# Redesigning a minibinder against a four helix bundle protein

Target, a four helix bundle protein: MYQDLKVYQSAMGLCVVVYRITTGFPRIERFGLVSQMRRAAVSVSSNVAEGAERHSLKEQLRFYYIARGSITELKTQLDLSQRLGYICQDSVNVTNETYKLLNGLIRSVNYRIKQQAEPVTSNQ

Starting binder: DKELKKEMSEVVKQMAKEPPSPELIKKVEKLIEKVEKSNLGNTKYGKAQLKLIKALLEVFKEEAKQ

The two are predicted to dock like this:
């Protein structure tokens, strides 16, 4: 199965959820939290797609780390939004599935990089 | 293909920063058509990116009505 496509599809769903959640935010946040959260969500899917198109495993990993940083930023913004009363507690965890899938993808790419760097030493 | 991929990225960033406007909605709609007619629109990731942009445009249009 094409693992980066699964992560991309999850990130795409996350983008839509974030856009819909932030439509209910106060108008004062339009150029603050709304803009920042939507940018962070878009960055996740965009960097997964960009990484998946790279030939080099190390280049793929660079983009996937950027995507993971964007999820962490978005999680912080969701936590803040809940404390400000803009969203309910249940909405704070909308990043969880994408984060889990992306970490699995990163582990997979790291394993493949390690396999390329290690010579076959079994007899053998 | 590289230029068009860059345009897609910039439009999505613009949609995140700016409130909906008729001009921006038209720009996104024109970009969707342009990508659909291109080689990028036939790639697996190009099709997925189009799905994303179309979904975001739908929300954007709903916001424009408010």
């Amino acid at each position: 199965m094409y693992q980066d496509l699964k992560v991309y599809q999850s990130a795409m769903g996350l983008c839509v959820v974030v856009y819909r959640i932030t439509t209910g935010f106060p108008r004062i946040e339009r150029f603050g939290l709304v803009s920042q959260m939507r940018r962070a969500a878009v960055s996740v899917s965009s960097n997964v797609a960009e990484g998946a198109e790279r030939h080099s495993l190390k280049e793929q990993l660079r983009f996937y780390y950027i995507a993971r940083g964007s999820i962490t930023e978005l999680k912080t913004q969701l936590d803040l939004s809940q404390r400000l009363g803009y969203i309910c507690q249940d909405s704070v965890n909308v990043t969880n599935e994408t984060y889990k899938l992306l970490n699995g993808l990163i582990r997979s790419v790291n394993y493949r990089i390690k396999q390329q760097a290690e010579p076959v030493t079994s007899n053998q | 293909d590289k230029e068009l991929k860059k345009e897609m990225s910039e439009v999505v960033k613009q949609m995140a920063k700016e409130p909906p406007s008729p001009e921006l909605i038209k720009k996104v709609e024109k970009l969707i058509e342009k990508v659909e007619k291109s080689n990028l629109g036939n790639t697996k990731y190009g099709k997925a990116q189009l799905k994303l942009i179309k979904a975001l445009l739908e929300v954007f249009k709903e916001e424009a009505k408010q």

All structures here are computed, and every verdict on binding is a prediction drawn from them, not a measurement.

## The helical contact surface

The first candidate, K5→H/A16→I/L56→F in the binder, is predicted to impair binding. It gives no reliable complex, so only the old contacts offer clues. On helix 1, K5 forms a salt bridge with target E53, and A16 lies against target R38 and R39 while its backbone hydrogen-bonds to target Y19. On helix 3, L56 rests on target C15, V16 and Y19. Larger side chains may crowd these last two sites. The starting design remains the incumbent, the best so far.

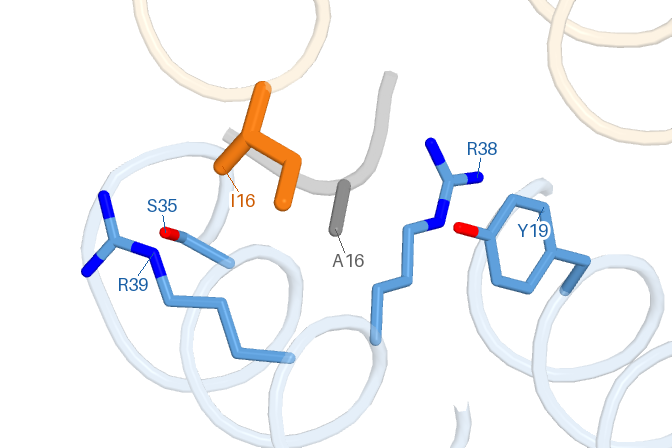
A16→I beside target Y19, S35, R38 and R39, with the old side chain gray, the new one orange and target residues blue. These views use one predicted model apiece and draw its polar contacts as dashes; some don't hold up in repeat predictions, and the text doesn't count them.

With K17→N/Y45→R, the modelled interaction is about as strong as before. At the end of helix 1, N17 gains a hydrogen bond to target R39. On helix 3, R45 makes a salt bridge with target D4 but gives up the tyrosine's packing on target Y8, A49 and A52. Gains and losses may cancel, and neither substitution is kept.

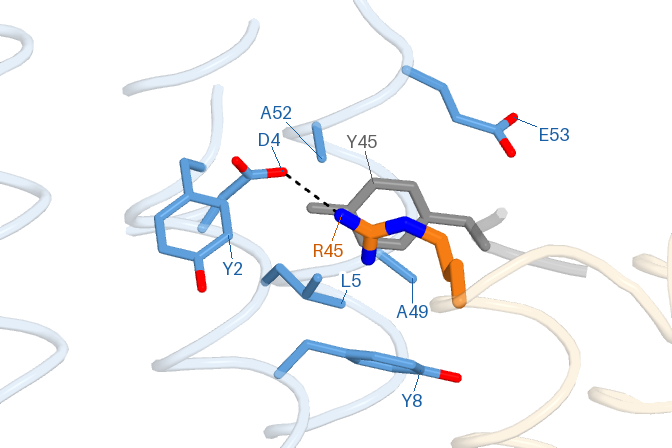
Y45→R with target Y2, D4, L5, Y8, A49, A52 and E53.

L56→K/E62→P is predicted to impair binding severely. The binder's placement becomes uncertain. Lysine brings a charge to the hydrophobic patch that L56 covers. Binder E62 has no lasting target contact, but proline lacks a backbone amide hydrogen and could disrupt helix 3.

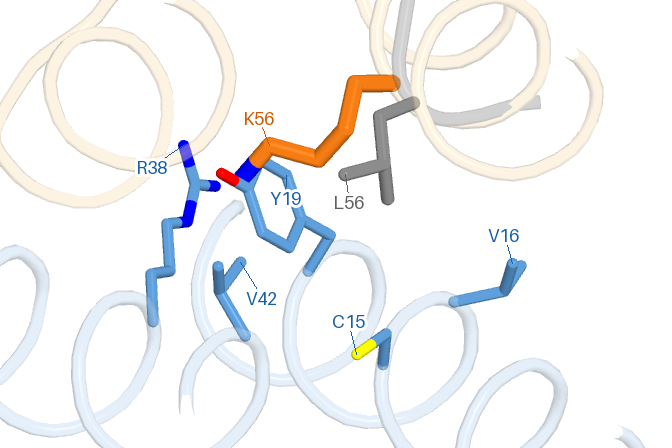
L56→K, overlaid on the earlier design's pose, near target C15, V16, Y19, R38 and V42.

## The loop after helix 1

The modelled interaction gets much weaker with P19→V/E62→R/E63→R. No dependable pose emerges. In the incumbent, loop residue P19 touches target F31, while E63 on helix 3 lies against target T23 and pairs with R38. Reversing that charge plausibly turns attraction into repulsion, though the other substitutions may contribute.

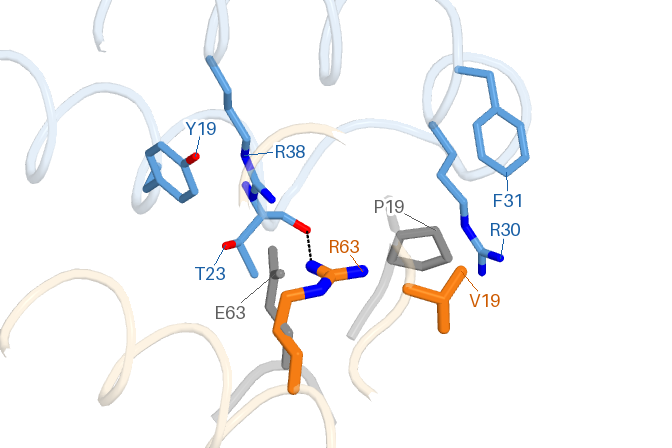
E63→R and P19→V with target Y19, T23, R30, F31 and R38.

K17→E/P19→T/Q49→F leaves predicted binding essentially unchanged. E17 forms a salt bridge with target R39, and T19 touches target R30 as well as F31. On helix 3, however, F49 only grazes target Y8 and M12, where glutamine hydrogen-bonded to Y8. The trade looks even, and the incumbent stays.

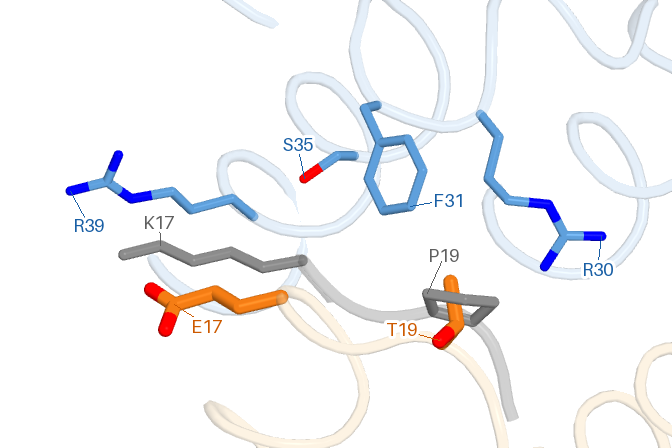
P19→T and K17→E near target R30, F31, S35 and R39.

K5→N/P19→F/L52→M is predicted to improve binding. F19 lies against target R27 and R30, and the backbone of neighbouring E18 gains a hydrogen bond to R30. Aromatic rings pack well on arginine, which may explain the gain. The other substitutions shed contacts: N5 lacks the bridge to target E53, and M52 on helix 3 keeps target M12 but leaves C15. None is tested alone, and all three enter the new incumbent.

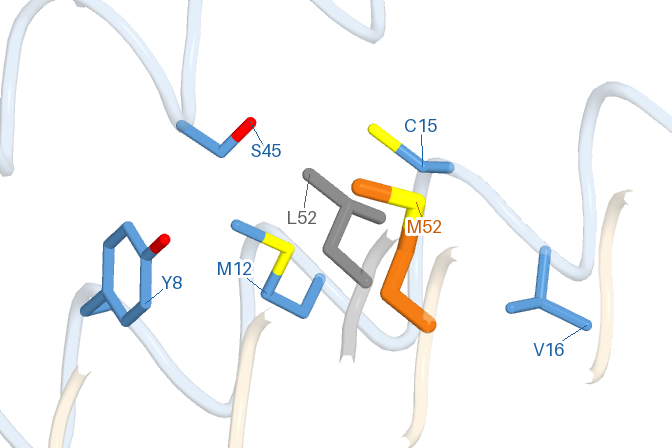
L52→M among target Y8, M12, C15, V16 and S45.

## Along helix 3

Y45→I/L56→R/V59→Y makes the modelled interaction far weaker. Its docking is unresolved. Isoleucine cannot supply the side-chain hydrogen bonding of Y45, which bonds to target D4 and the backbone of L5. Arginine brings charge and bulk toward target V16 and Y19, and tyrosine may be too large where V59 meets target Y19 and R20.

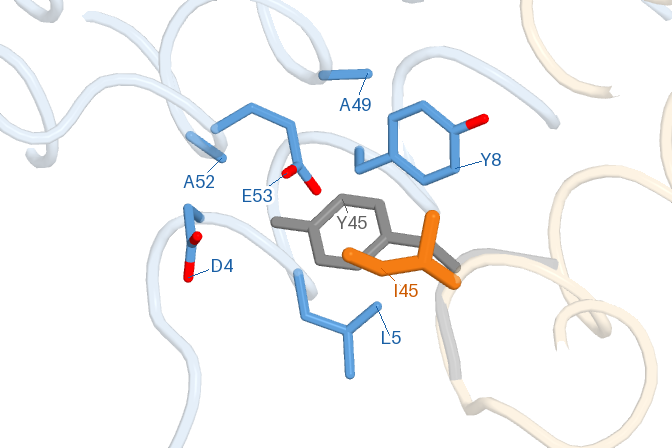
Y45→I, superposed on the earlier design's pose, with target D4, L5, Y8, A49, A52 and E53.

Predicted binding suffers with K44→V/Q49→V. The complex cannot be modelled with confidence. In the incumbent, K44 hydrogen-bonds to target Y2 and touches L5, while Q49 hydrogen-bonds to target Y8. Valine is short, nonpolar and a poor helix former, so lost reach or a less stable helix could be responsible.

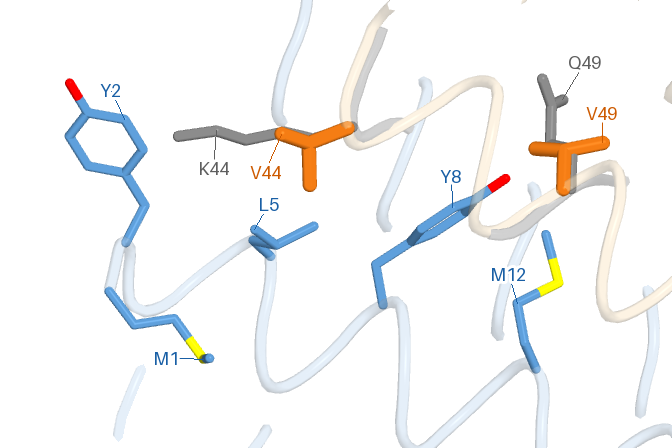
Q49→V and K44→V near target M1, Y2, L5, Y8 and M12.

The candidate K17→R/F19→L/L56→F also weakens the modelled interaction. There is no trustworthy pose to inspect. Binder K17 only brushes target F31 and S35, and an arginine there would still carry positive charge near target R39. Leucine removes the ring lying on target R27 and R30, and phenylalanine may again overfill binder position 56.

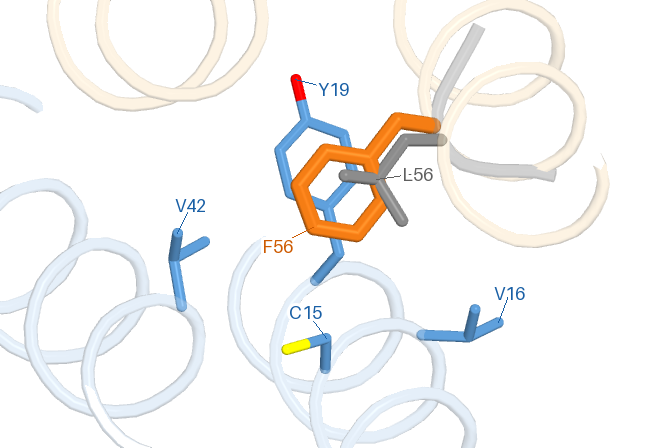
L56→F facing target C15, V16, Y19 and V42.

A16→M/K44→L/Y45→L is predicted to impair binding heavily. The binder finds no clear placement. A16 sits close against target R38, with backbone hydrogen bonds to target Y19 and S35, so methionine probably has little room. The leucines also remove the polar groups that reach target Y2 and D4.

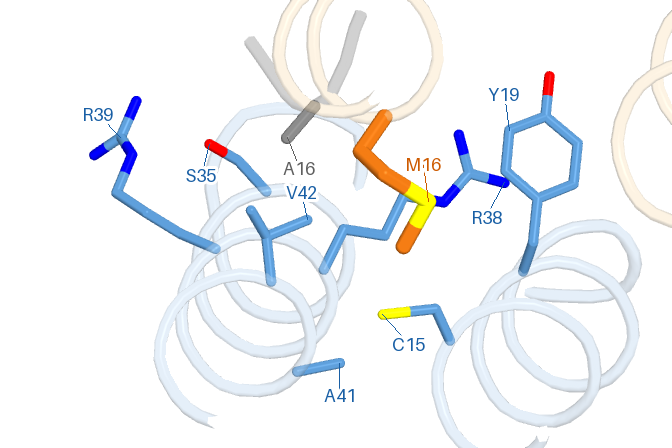
A16→M with target C15, Y19, S35, R38, R39, A41 and V42.

Under F19→W/L56→Y, the modelled interaction gets weaker. The pose is again doubtful. Tryptophan may not fit against target R27 and R30 as phenylalanine does, and tyrosine puts another ring where L56 meets target V16 and Y19. A larger side chain offers more surface, but that helps only where there is space.

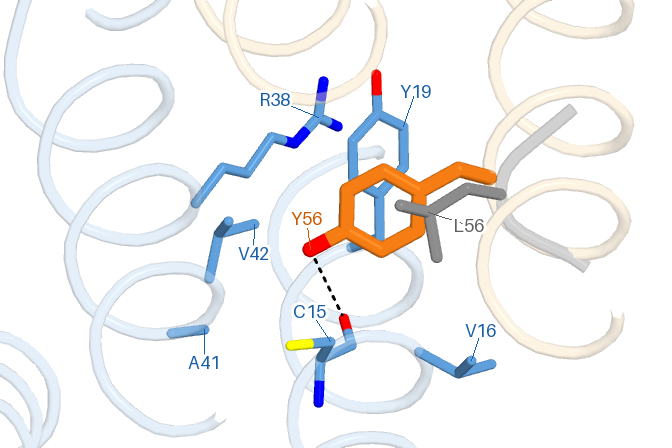
L56→Y beside target C15, V16, Y19, R38, A41 and V42.

Y45→L/M52→L/L56→V is predicted to impair binding. No reliable structure shows why. L52 restores the starting residue opposite target M12, and V56 shortens the side chain facing target V16 and Y19. One suspect is L45, which cannot replace the tyrosine's polar link to target D4. The incumbent is still the K5→N/P19→F/L52→M design.

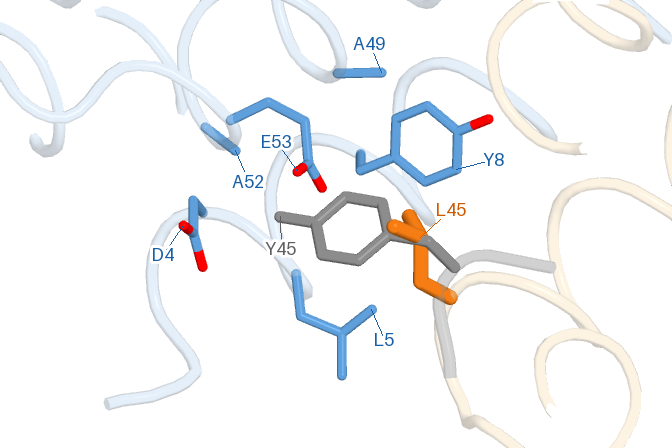
Y45→L near target D4, L5, Y8, A49, A52 and E53.

## The end of helix 1

With K17→N/L56→V, the modelled interaction gets stronger. Where lysine made only glancing contact, N17 hydrogen-bonds to target S35 and R39, and its neutral amide avoids a like charge near that arginine. V56 keeps target Y19 while releasing V16. Nearby, M52 reaches target C15, and Q49 shifts from target Y8 to M12. Both substitutions appeared earlier in candidates that were not kept, a reminder that the accompanying changes matter. Here both join the incumbent.

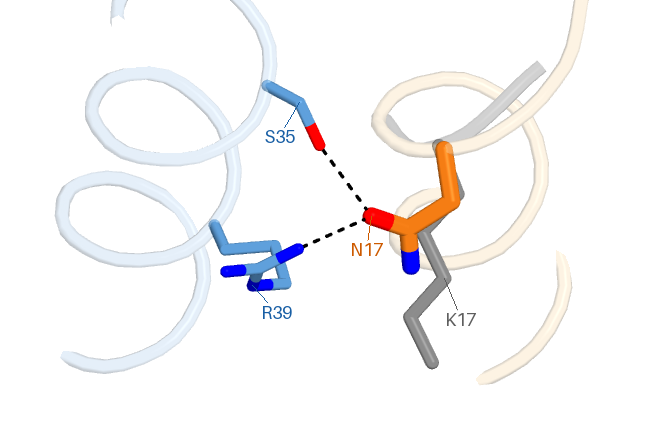
K17→N next to target S35 and R39.

A16→S/E18→Q/E63→Q is predicted to impair binding sharply. The backbone of S16 retains its hydrogen bond to target Y19, but alanine's bonds to target R30 and S35 are gone. Q18 loses the backbone bond to target R30, and F19 leaves target F31. Q63 touches target T23 but cannot form the salt bridge with R38. Removing two negative charges probably suits this arginine-rich surface poorly.

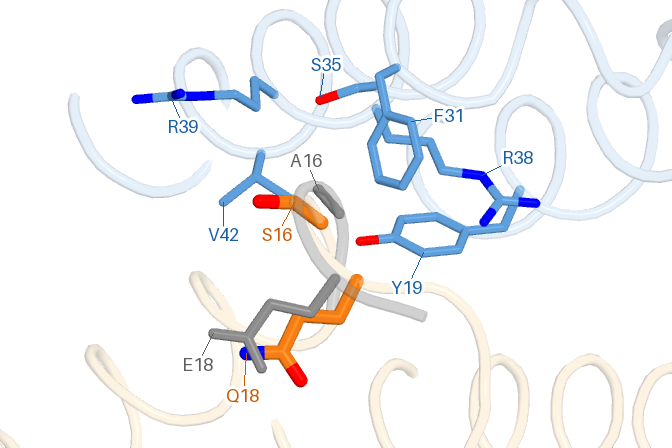
A16→S and E18→Q with target Y19, F31, S35, R38, R39 and V42.

A much weaker modelled interaction follows N5→H/A16→K/V56→F. The binding geometry is uncertain. N5 hardly reaches target E53, so the other sites are likelier causes. Lysine puts a long, positive side chain near target R38 and R39, and phenylalanine returns bulk to the contact with target Y19.

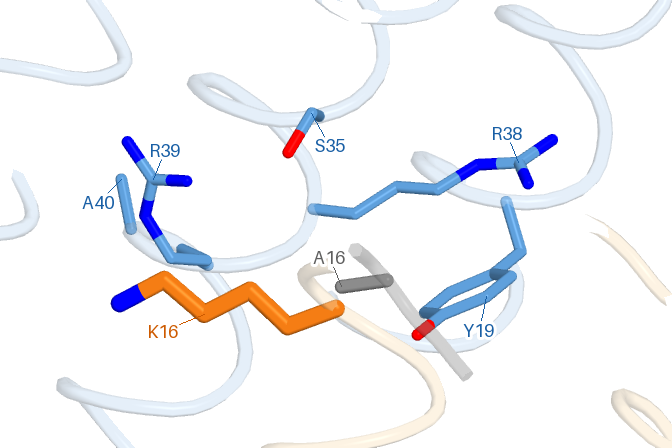
A16→K, placed on the earlier design's pose, near target Y19, S35, R38, R39 and A40.

N17→L/E18→R/A48→F is predicted to impair binding greatly. L17 still touches target R39 but loses asparagine's hydrogen bonds. R18 keeps its backbone bond to target R30 while adding a like charge. On helix 3, F48 meets target Q9 and M12 where alanine met Y8, and binder K44 and Y45 lose hold of target L5 and D4, respectively. The ring may displace that end of the helix, and new contacts elsewhere do not appear to compensate.

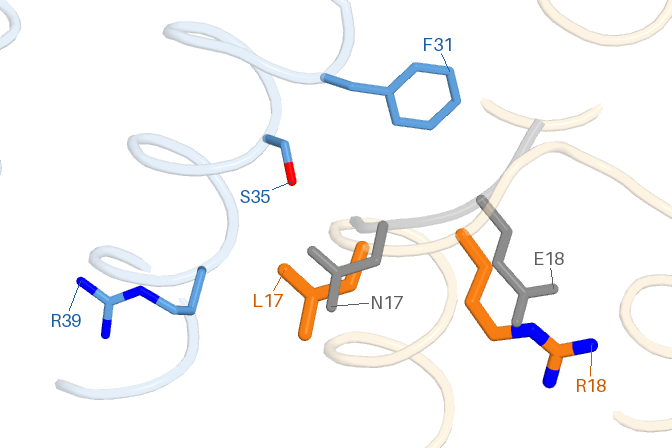
N17→L and E18→R beside target F31, S35 and R39.

## Where both helices meet the target

M15→V/Y45→K/Q49→F is predicted to improve binding. K45 gives up the tyrosine's contacts with target D4, L5 and A49, but keeps Y8 and forms a salt bridge with E53. Lysine seems well suited to this, with a hydrocarbon stem for the ring and a charged tip for the acid. On helix 1, the backbone of V15 hydrogen-bonds to target Y19, where methionine's bonded to R30. F49 only skims target Y8 and M12, and A48 gains target Q9. Their shares of the gain cannot be separated, and all three substitutions pass into the incumbent.

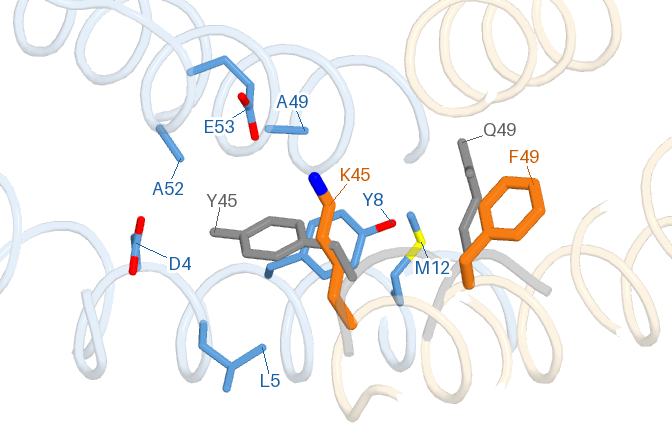
Y45→K and Q49→F with target D4, L5, Y8, M12, A49, A52 and E53.

The modelled interaction gets far weaker with A16→S/A55→L/E63→N. No convincing pose is found. Serine adds a hydroxyl where A16 fits against target R39 and V42, and leucine may crowd the spot where A55 meets target V16. Asparagine removes the charge that pairs with target R38.

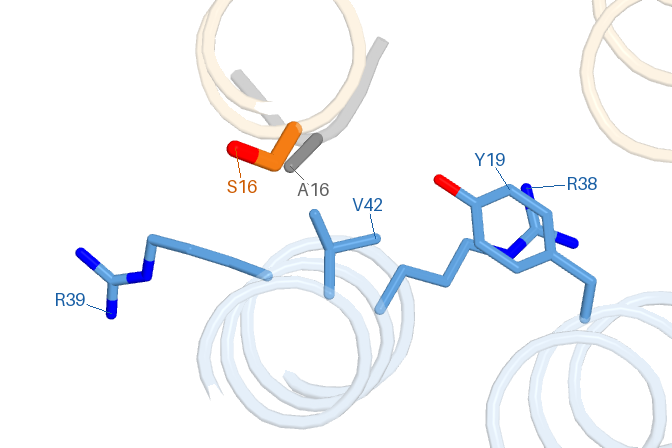
A16→S near target Y19, R38, R39 and V42.

## The interface as a whole

The best design overall carries K5→N/M15→V/K17→N/P19→F/Y45→K/Q49→F/L52→M/L56→V. Its interface is modelled with confidence, and it is predicted to bind much more strongly than the starting binder.

Its sequence: DKELNKEMSEVVKQVANEFPSPELIKKVEKLIEKVEKSNLGNTKKGKAFLKMIKAVLEVFKEEAKQ

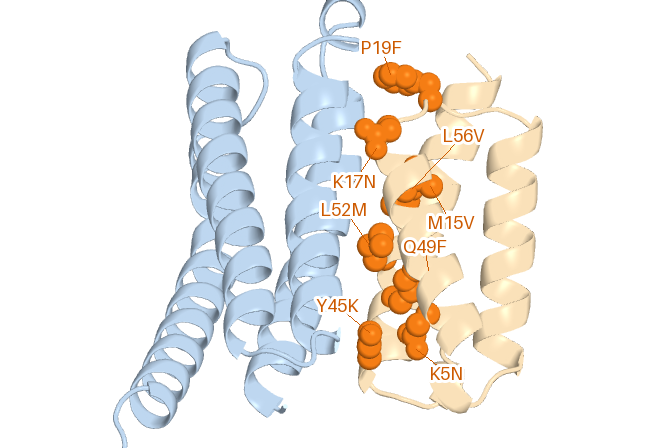
The whole final complex, with the target pale blue, the binder pale orange and side chains that differ from the start as orange spheres.

Since substitutions always come in groups, the preferences at single positions are inferences. At the centre, the predictions favor compact nonpolar side chains on binder helix 3: A48 against target Y8, Q9 and M12, A55 against target V16, and V56 and V59 against target Y19. Flexible M52 spans target M12, C15 and V16. On helix 1, V12 and A16 cover target V42, and the backbone of V15 hydrogen-bonds to target Y19.

Around this centre, they favor side chains matched to the target's charges. Binder E63 pairs with target R38, neutral N17 lies on target R39, and the ring of F19 rests on target R30 and F31. At the other end, binder K44 touches target L5, while K45 packs on target Y8 and pairs with E53.

They argue against aromatic or positively charged residues at binder position 56, purely aliphatic ones at 44 and 45, and added positive charge near the target's arginines. Every candidate that replaces A16 or E63 is predicted to bind more weakly, so the models favor keeping both.